Student: The target is the DUF2795 domain-containing protein from Thermoproteota.

Target sequence: MPARGISWAAEVLRRLKGVDFPVTKEQLKERLKGMYWRGIPIEELLDKIEKDTFETPAEVLHYLAEAARKVEEEKGLVTHRGISWAALVLKKLKGVDFPVTKEQLKERLKGVTWRGIPIEVILDHIEKDTFETPAELLHEIAVTAKKLEEMGYAREEVELPQA

Starting minibinder: NDMSPESREIFAVLNERIQEYLNFDPGGSEEGERRADEMLRTIDILFDEFQKAVEEDERERRRRQ

Co-folded model of the target and the binder:
Amino acid sequence: MPARGISWAAEVLRRLKGVDFPVTKEQLKERLKGMYWRGIPIEELLDKIEKDTFETPAEVLHYLAEAARKVEEEKGLVTHRGISWAALVLKKLKGVDFPVTKEQLKERLKGVTWRGIPIEVILDHIEKDTFETPAELLHEIAVTAKKLEEMGYAREEVELPQA
Amino acid sequence: NDMSPESREIFAVLNERIQEYLNFDPGGSEEGERRADEMLRTIDILFDEFQKAVEEDERERRRRQ
């Protein structure tokens, strides 16, 4: 099945193009009218935000994402699959300063897997040796992991005999 | 480099939220741990949005070729 729908965050940014900041919550409701996140009107997300004025598009995205989390919890929309691979990676990197090297990551992320594929295997297939930001790291892992999965890397291949 | 303006902005927001998490000290309290978990869930939402935005960029690039 297709993994991804349309990004509402990208559409929010497209609708805010050319808008003069700061903006009020009421101005946002009008500008983003008719947008939905997982069937929830964006206006409902905006109503969960306690501040009334936003200084930048980045601030709008931040507070909308926080609001989305709150509404997700309230409506019982959270999937109960446990901790995501990305969250687990970030937990293991607490206190680590970027940029980081692939070698530092292999040691720090021992035992972490993406759908059964060890992160160190995924890292070996990423051409760059240094990652400047956390989002860059997560992105490269996700892209590379999906390519390996498509190429037929399976749990059986990653269950190598241990010495 | 080949990211749309939208993807680049989501990427920047995502990095700011992750850096905030990596520097956050829960202080050994349940309140602090709940806050840390909330940060991670917000990051998950933004990361999913970023992945969708990049996939949209790639689809647009392929359609033009």

Tutor: All structures and binding effects here are computed predictions, untested by experiment.

Student: The first round swaps Asp37Gln and Glu49Ile into the binder. What happens?

Tutor: A large predicted loss, so the starting design remains the current lead. Binder Glu49 hydrogen-bonds to target Ser7 and the backbone of Trp8 and Ala9, which isoleucine's side chain cannot do. Binder Asp37 only grazes target Lys91, making Glu49Ile the likelier cause, but the variant cannot be placed reliably on the target.

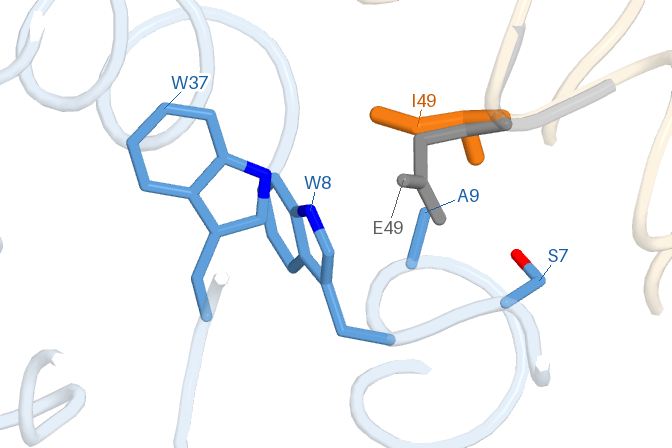
Glu49Ile laid onto the earlier pose, with the old side chain gray, the new one orange and target Ser7, Trp8 and Ala9 blue. Dashes in these pictures mark polar contacts in a single prediction; a bond that most other predictions lack is treated as absent in the text.

Student: What about Glu9Met, Arg17Lys and Ile43His?

Tutor: They give a predicted gain and become the current lead. On the binder's first helix, Met9 trades a hydrogen bond to target Ala58's backbone for packing against Ala58, while still touching Leu13. Methionine plausibly suits that nonpolar patch, though no swap is isolated. Binder Lys17 keeps the hydrogen bond to target His62, and binder His43 rests on target Leu90 as isoleucine does.

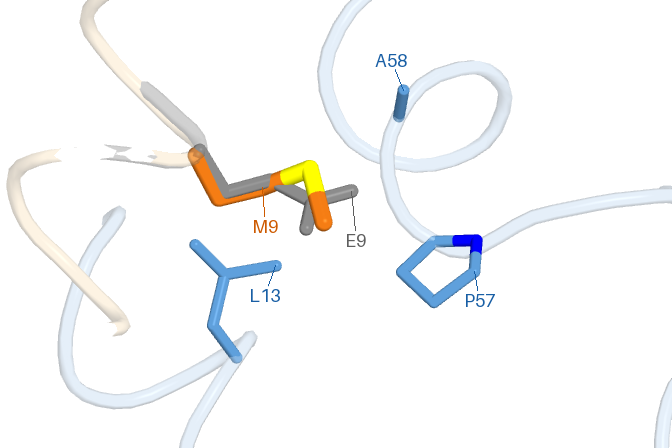
Glu9Met beside target Leu13, Pro57 and Ala58.

Student: And Met9Glu with Thr42Asp?

Tutor: That pair is a predicted loss. Binder position 9 returns to its earlier contacts. On the second helix, Thr42's hydrogen bond to target Glu66 gives way to an aspartate close to that same negative charge. Repulsion may outweigh its new salt bridge with target Arg69, but the reversal could also contribute.

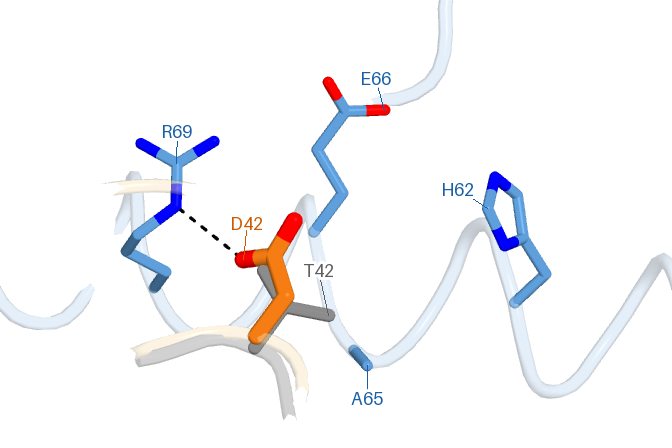
Thr42Asp near target Ala65, Glu66 and Arg69.

Student: How do Val13Phe and Glu49Tyr fare?

Tutor: The predicted loss is large, and no dependable bound arrangement emerges. In the current lead, Val13 sits against target Ala58 and Leu61, where phenylalanine might be too bulky. Tyrosine probably cannot reproduce binder Glu49's hydrogen bonds at the start of a target helix, where exposed backbone NH groups suit a carboxylate.

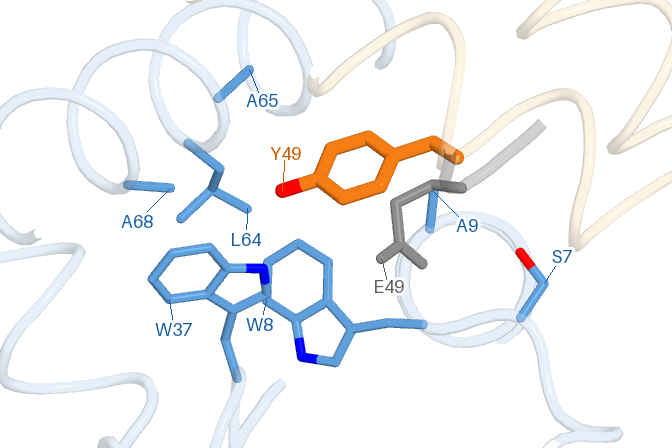
Glu49Tyr with target Ser7, Trp8, Ala9 and Trp37.

Student: The next round pairs Ile45Leu with Glu56Trp.

Tutor: It brings a predicted loss. Binder Leu45 touches the same target residues as isoleucine: Trp37, Ala68 and Arg69. Binder Trp56 still meets target Ile6 but lacks glutamate's salt bridge with target Arg14, so the missing charge is the more visible explanation.

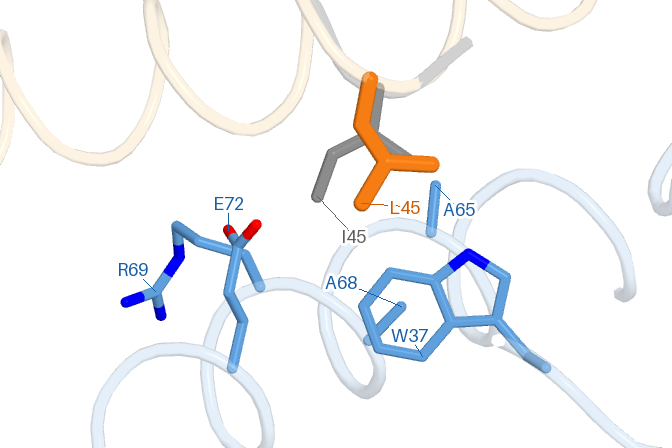
Ile45Leu among target Trp37, Ala68 and Arg69.

Student: What do Thr42Asn and Phe47Leu do?

Tutor: Together they produce a predicted loss. Binder Asn42 hydrogen-bonds to target Arg69, giving up threonine's contacts with target Ala65 and Glu66. Further along that helix, Leu47 keeps target Trp85 and Leu138 but no longer reaches Ala86. Either swap could loosen the fit.

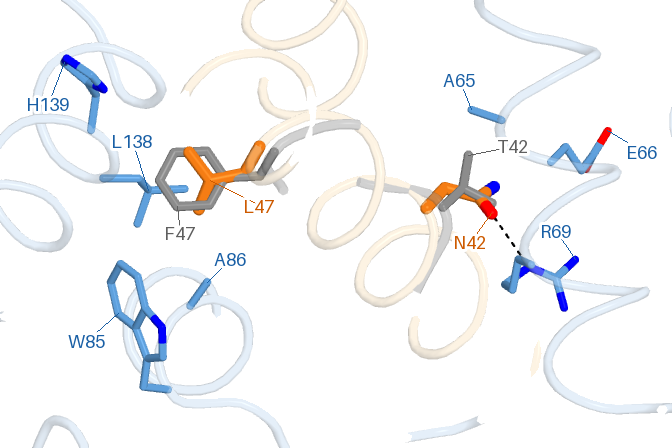
Phe47Leu and Thr42Asn with target Glu66, Arg69, Trp85 and Leu138.

Student: How about Gln19Met and Gln51Glu?

Tutor: A gain is predicted, and both carry into the current lead. Each glutamine makes only glancing contact. Now binder Met19 packs against target Pro134, and binder Glu51 hydrogen-bonds to target His139. A nonpolar chain beside proline and an acceptor beside histidine both make chemical sense, though their contributions cannot be separated. Binder Asn15 also regains hydrogen bonding to target Thr133.

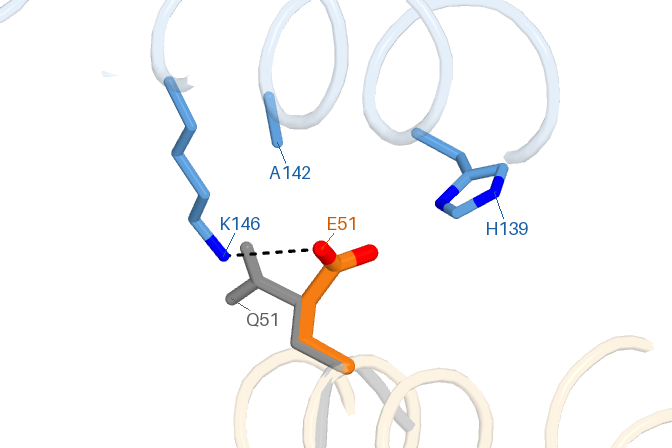
Gln51Glu near target His139, Ala142 and Lys146.

Student: What follows from Asp37Asn and Phe47Val?

Tutor: A large predicted loss. In the current lead, Phe47 nestles among target Trp85, Leu138, His139 and Ala142, whereas valine merely brushes Ala86 and probably leaves that space underfilled. Neutral Asn37 also forfeits the salt bridge that binder Asp37 now makes with target Lys91.

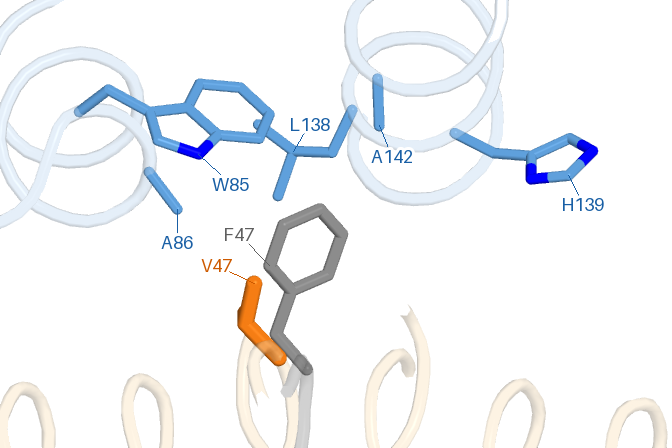
Phe47Val with target Trp85, Ala86, Leu138 and His139.

Student: And Arg41Asp together with Thr42Val?

Tutor: Here too the predicted loss is large. Binder Asp41 still touches target Arg69 but loses arginine's salt bridge with Glu72. Binder Val42 packs against target Ala65, Glu66 and Arg69, yet has no hydroxyl to hydrogen-bond with Glu66. Packing alone seems a poor substitute on this charged stretch.

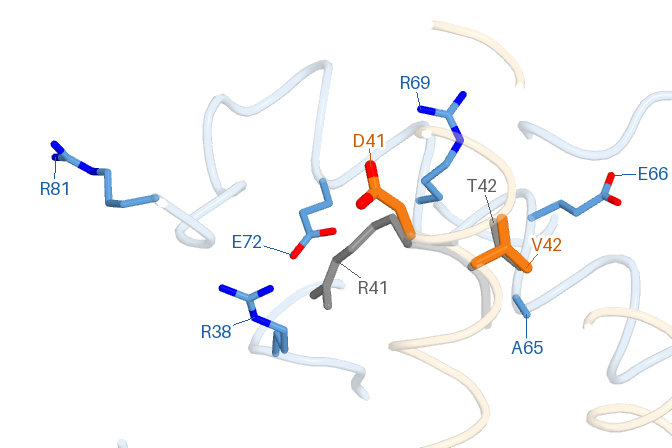
Thr42Val and Arg41Asp beside target Glu66, Arg69 and Glu72.

Student: This round combines Phe11Arg, Leu46Phe and Lys52Glu.

Tutor: The result is a large predicted loss, with a placement too uncertain to read contacts from. In the current lead, Phe11 lies against target Ala135 and Glu136, Leu46 against target Ala65, and Lys52 against target Ile6 and Ser7. Added bulk or altered charge might disturb these contacts, but the cause is unresolved.

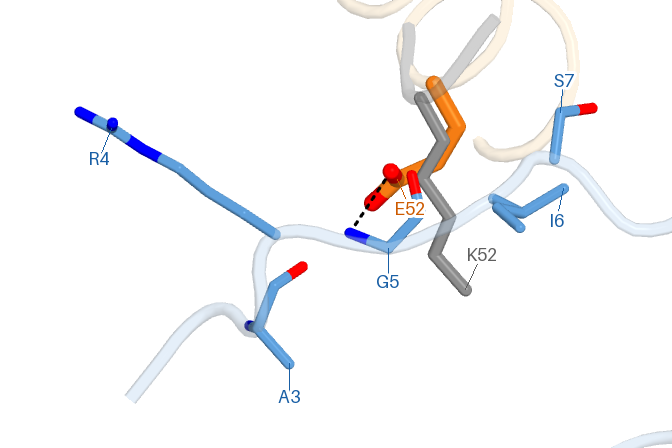
Lys52Glu near target Arg4, Ile6 and Ser7.

Student: What about Met9Phe, Val13Met and Lys52Thr?

Tutor: They come out as a predicted loss. Binder Phe9 additionally reaches target Leu61, and binder Met13 reaches target His62, while Thr52 keeps lysine's contacts. However, hydrogen bonds from binder Lys17 to target His62 and binder Thr42 to target Glu66 disappear. The larger side chains may add contact at their neighbors' expense.

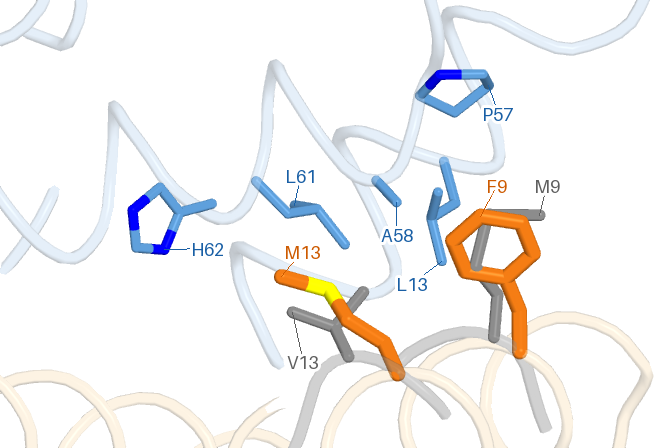
Met9Phe and Val13Met with target Leu13, Ala58, Leu61 and His62.

Student: How does Ile18Arg with Glu49Ile turn out?

Tutor: As a predicted loss. Binder Ile49 keeps a backbone hydrogen bond to target Ser7 and packing against Trp8 and Ala9, but glutamate's side-chain hydrogen bonds vanish. A modeled complex can therefore survive without them. Binder Arg18 exchanges target Pro134 for Leu138 while staying on Leu90, putting a charge among leucines, which is probably unfavorable too.

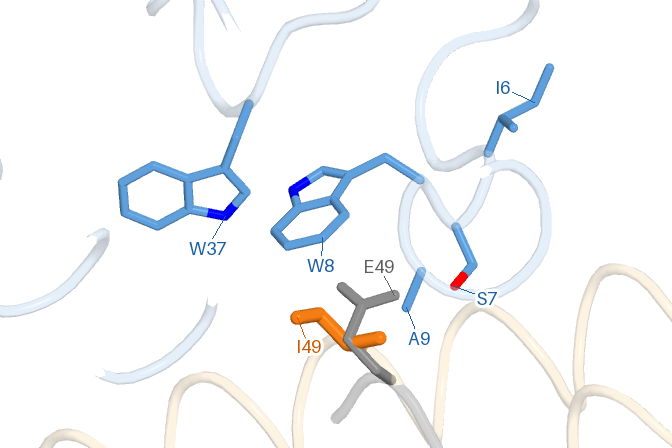
Glu49Ile beside target Ser7, Trp8 and Ala9.

Student: Next come Phe11Tyr, Glu16Ser and His43Ile.

Tutor: That combination yields a predicted loss. Binder Tyr11 stays on target Ala135, leaves Glu136 and hydrogen-bonds to Thr133. Binder Ser16 drops a marginal contact with target His62, and binder Ile43 still meets target Leu90. Elsewhere, binder Lys17 and Asp37 lose their polar links to target His62 and Lys91, respectively. The contacts single out no swap.

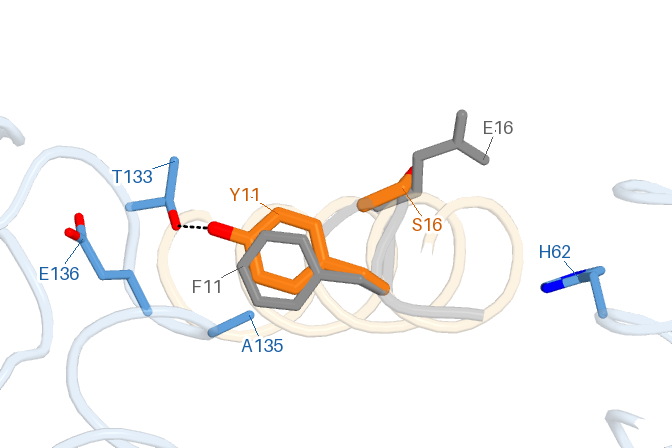
Phe11Tyr and Glu16Ser with target His62, Thr133 and Ala135.

Student: And Phe47Leu plus Glu56Lys?

Tutor: A loss is predicted. Binder Leu47 retains target Trp85 and Leu138 but falls short of His139 and Ala142. Binder Lys56 puts a positive charge beside target Arg14, where glutamate forms a salt bridge. Reduced packing and repulsion are both plausible costs.

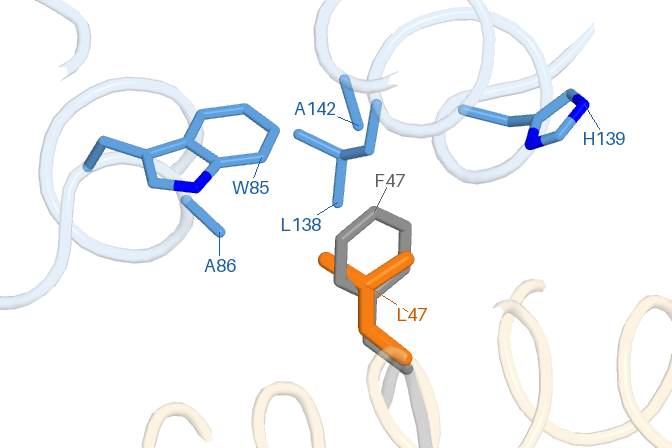
Phe47Leu among target Trp85, Leu138, His139 and Ala142.

Student: What happens with Glu6Val, Phe11Arg and Phe47Leu?

Tutor: Another predicted loss. Each new binder residue touches less of the target: Val6 loses target Arg14, Arg11 loses target Glu136, and Leu47 keeps only target Leu138. Every round that shrinks Phe47 fares worse, suggesting that the ring matters, although other swaps always accompany that change.

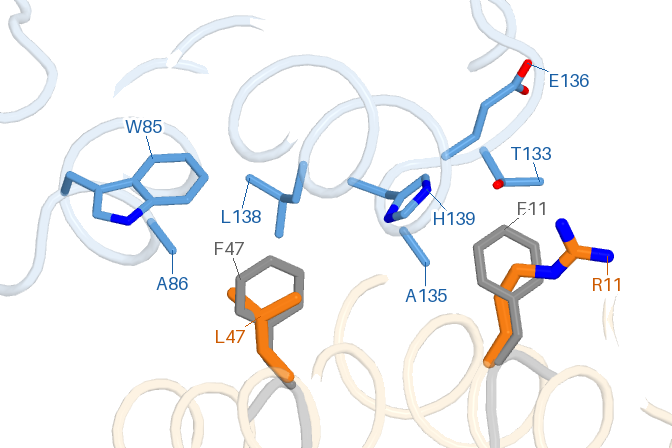
Phe47Leu and Phe11Arg with target Trp85, Ala135, Glu136 and Leu138.

Student: How do Ile18Tyr and Ile45Phe compare with the current lead?

Tutor: They show a large predicted loss. Binder Tyr18 adds contact with target Ala135 and Leu138, while binder Phe45 picks up target Trp8 and Ala65 but leaves Arg69. Nearby, binder Arg41 loses its salt bridge with target Glu72 and lies close to the positive charge of Arg69. The rings may be too bulky to preserve the surrounding polar contacts.

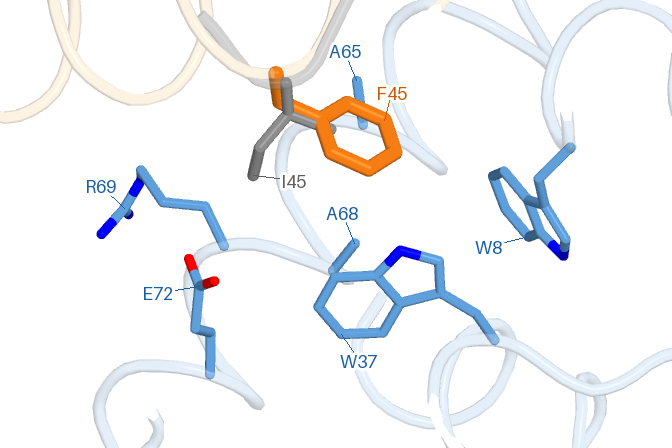
Ile45Phe among target Trp8, Trp37, Ala65 and Ala68.

Student: What about Tyr21Met and Glu49Val?

Tutor: A large loss is predicted, with no trustworthy model of the complex. Binder Tyr21 normally lies across target Leu90, Lys91 and Lys94, a surface methionine may cover less well. Valine cannot supply binder Glu49's side-chain hydrogen bonds, so separate parts of the interface probably suffer together.

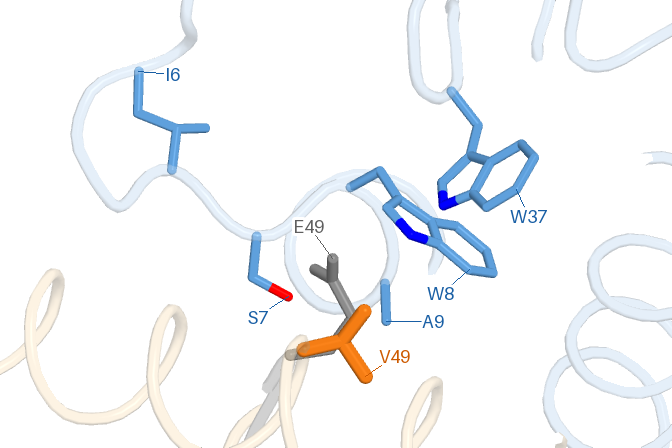
Glu49Val near target Ser7, Trp8 and Ala9.

Student: And Phe11Tyr with Leu14Gln?

Tutor: This pair earns a predicted gain and becomes the current lead. Binder Tyr11 keeps its packing against target Ala135 and hydrogen-bonds to Glu136's backbone. Binder Gln14 leaves target Ala135 and only skims Leu138, while binder Asn15 loses its hydrogen bonds to the target. Tyrosine's new bond may help, as may one between binder Thr42 and target Arg69. Yet Phe11Tyr also appears in a losing round, so any benefit seems to depend on the accompanying swaps.

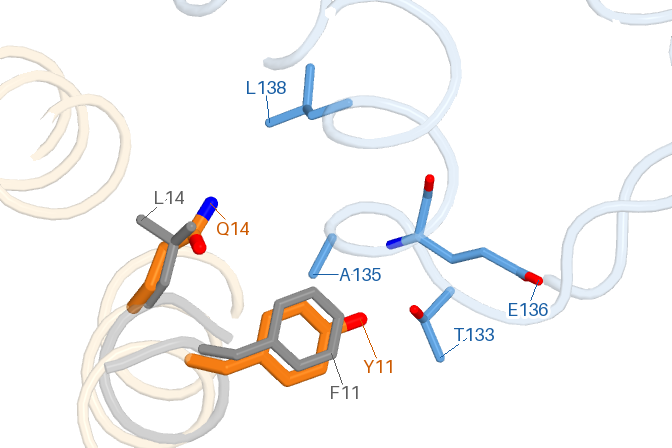
Phe11Tyr and Leu14Gln beside target Ala135, Glu136 and Leu138.

Student: What do Ile10Trp and Tyr21Asp do?

Tutor: They cause a large predicted loss and leave the binder's position uncertain. Binder Ile10 fits among target Ala9, Ala10, Leu13 and Leu61, where tryptophan may not have room. Aspartate at binder position 21 could in principle pair with the target's lysines, but it lacks tyrosine's broad packing surface.

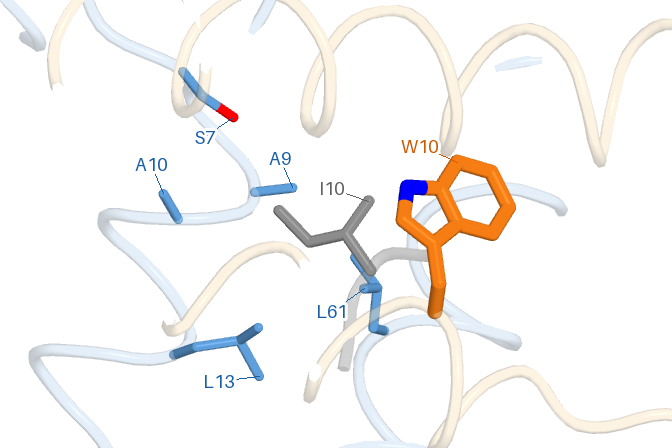
Ile10Trp laid onto the earlier pose, with target Ala9, Ala10, Leu13 and Leu61.

Student: Which design is best overall?

Tutor: The one carrying Glu9Met, Phe11Tyr, Leu14Gln, Arg17Lys, Gln19Met, Ile43His and Gln51Glu. It shows a large predicted gain over the start, with a confidently modeled interface.

Its sequence: NDMSPESRMIYAVQNEKIMEYLNFDPGGSEEGERRADEMLRTHDILFDEFEKAVEEDERERRRRQ

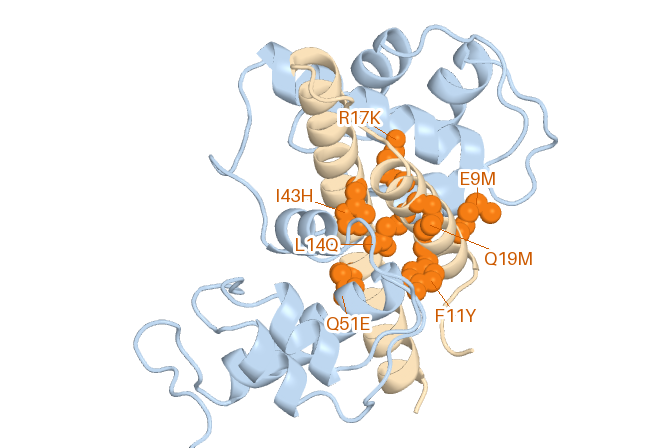
The final complex, with the target pale blue, the binder pale orange and side chains that differ from the start as orange spheres.

Student: So what does this target want from a binder?

Tutor: The swaps come in groups, so preferences at single positions are inferences. On the binder's first helix, the predictions favor moderately sized nonpolar side chains at 9, 10 and 13, facing the target patch around Leu13, Ala58 and Leu61. They also favor isoleucine at 18 and aromatic rings at 11 and 21.

On the second helix, they favor Ile45 against target Trp37, and Phe47 against target Trp85 and Leu138. Matched polar groups surround that packing: Glu49 for target Ser7 and the adjoining backbone, Thr42 for target Glu66, Glu51 for target His139, Arg41 for target Glu72 and Glu56 for target Arg14.

They argue against replacing binder Glu49, shrinking Phe47 or Tyr21, putting bulky rings at 10, 13, 18 or 45, and placing like charges beside target Glu66 or Arg14.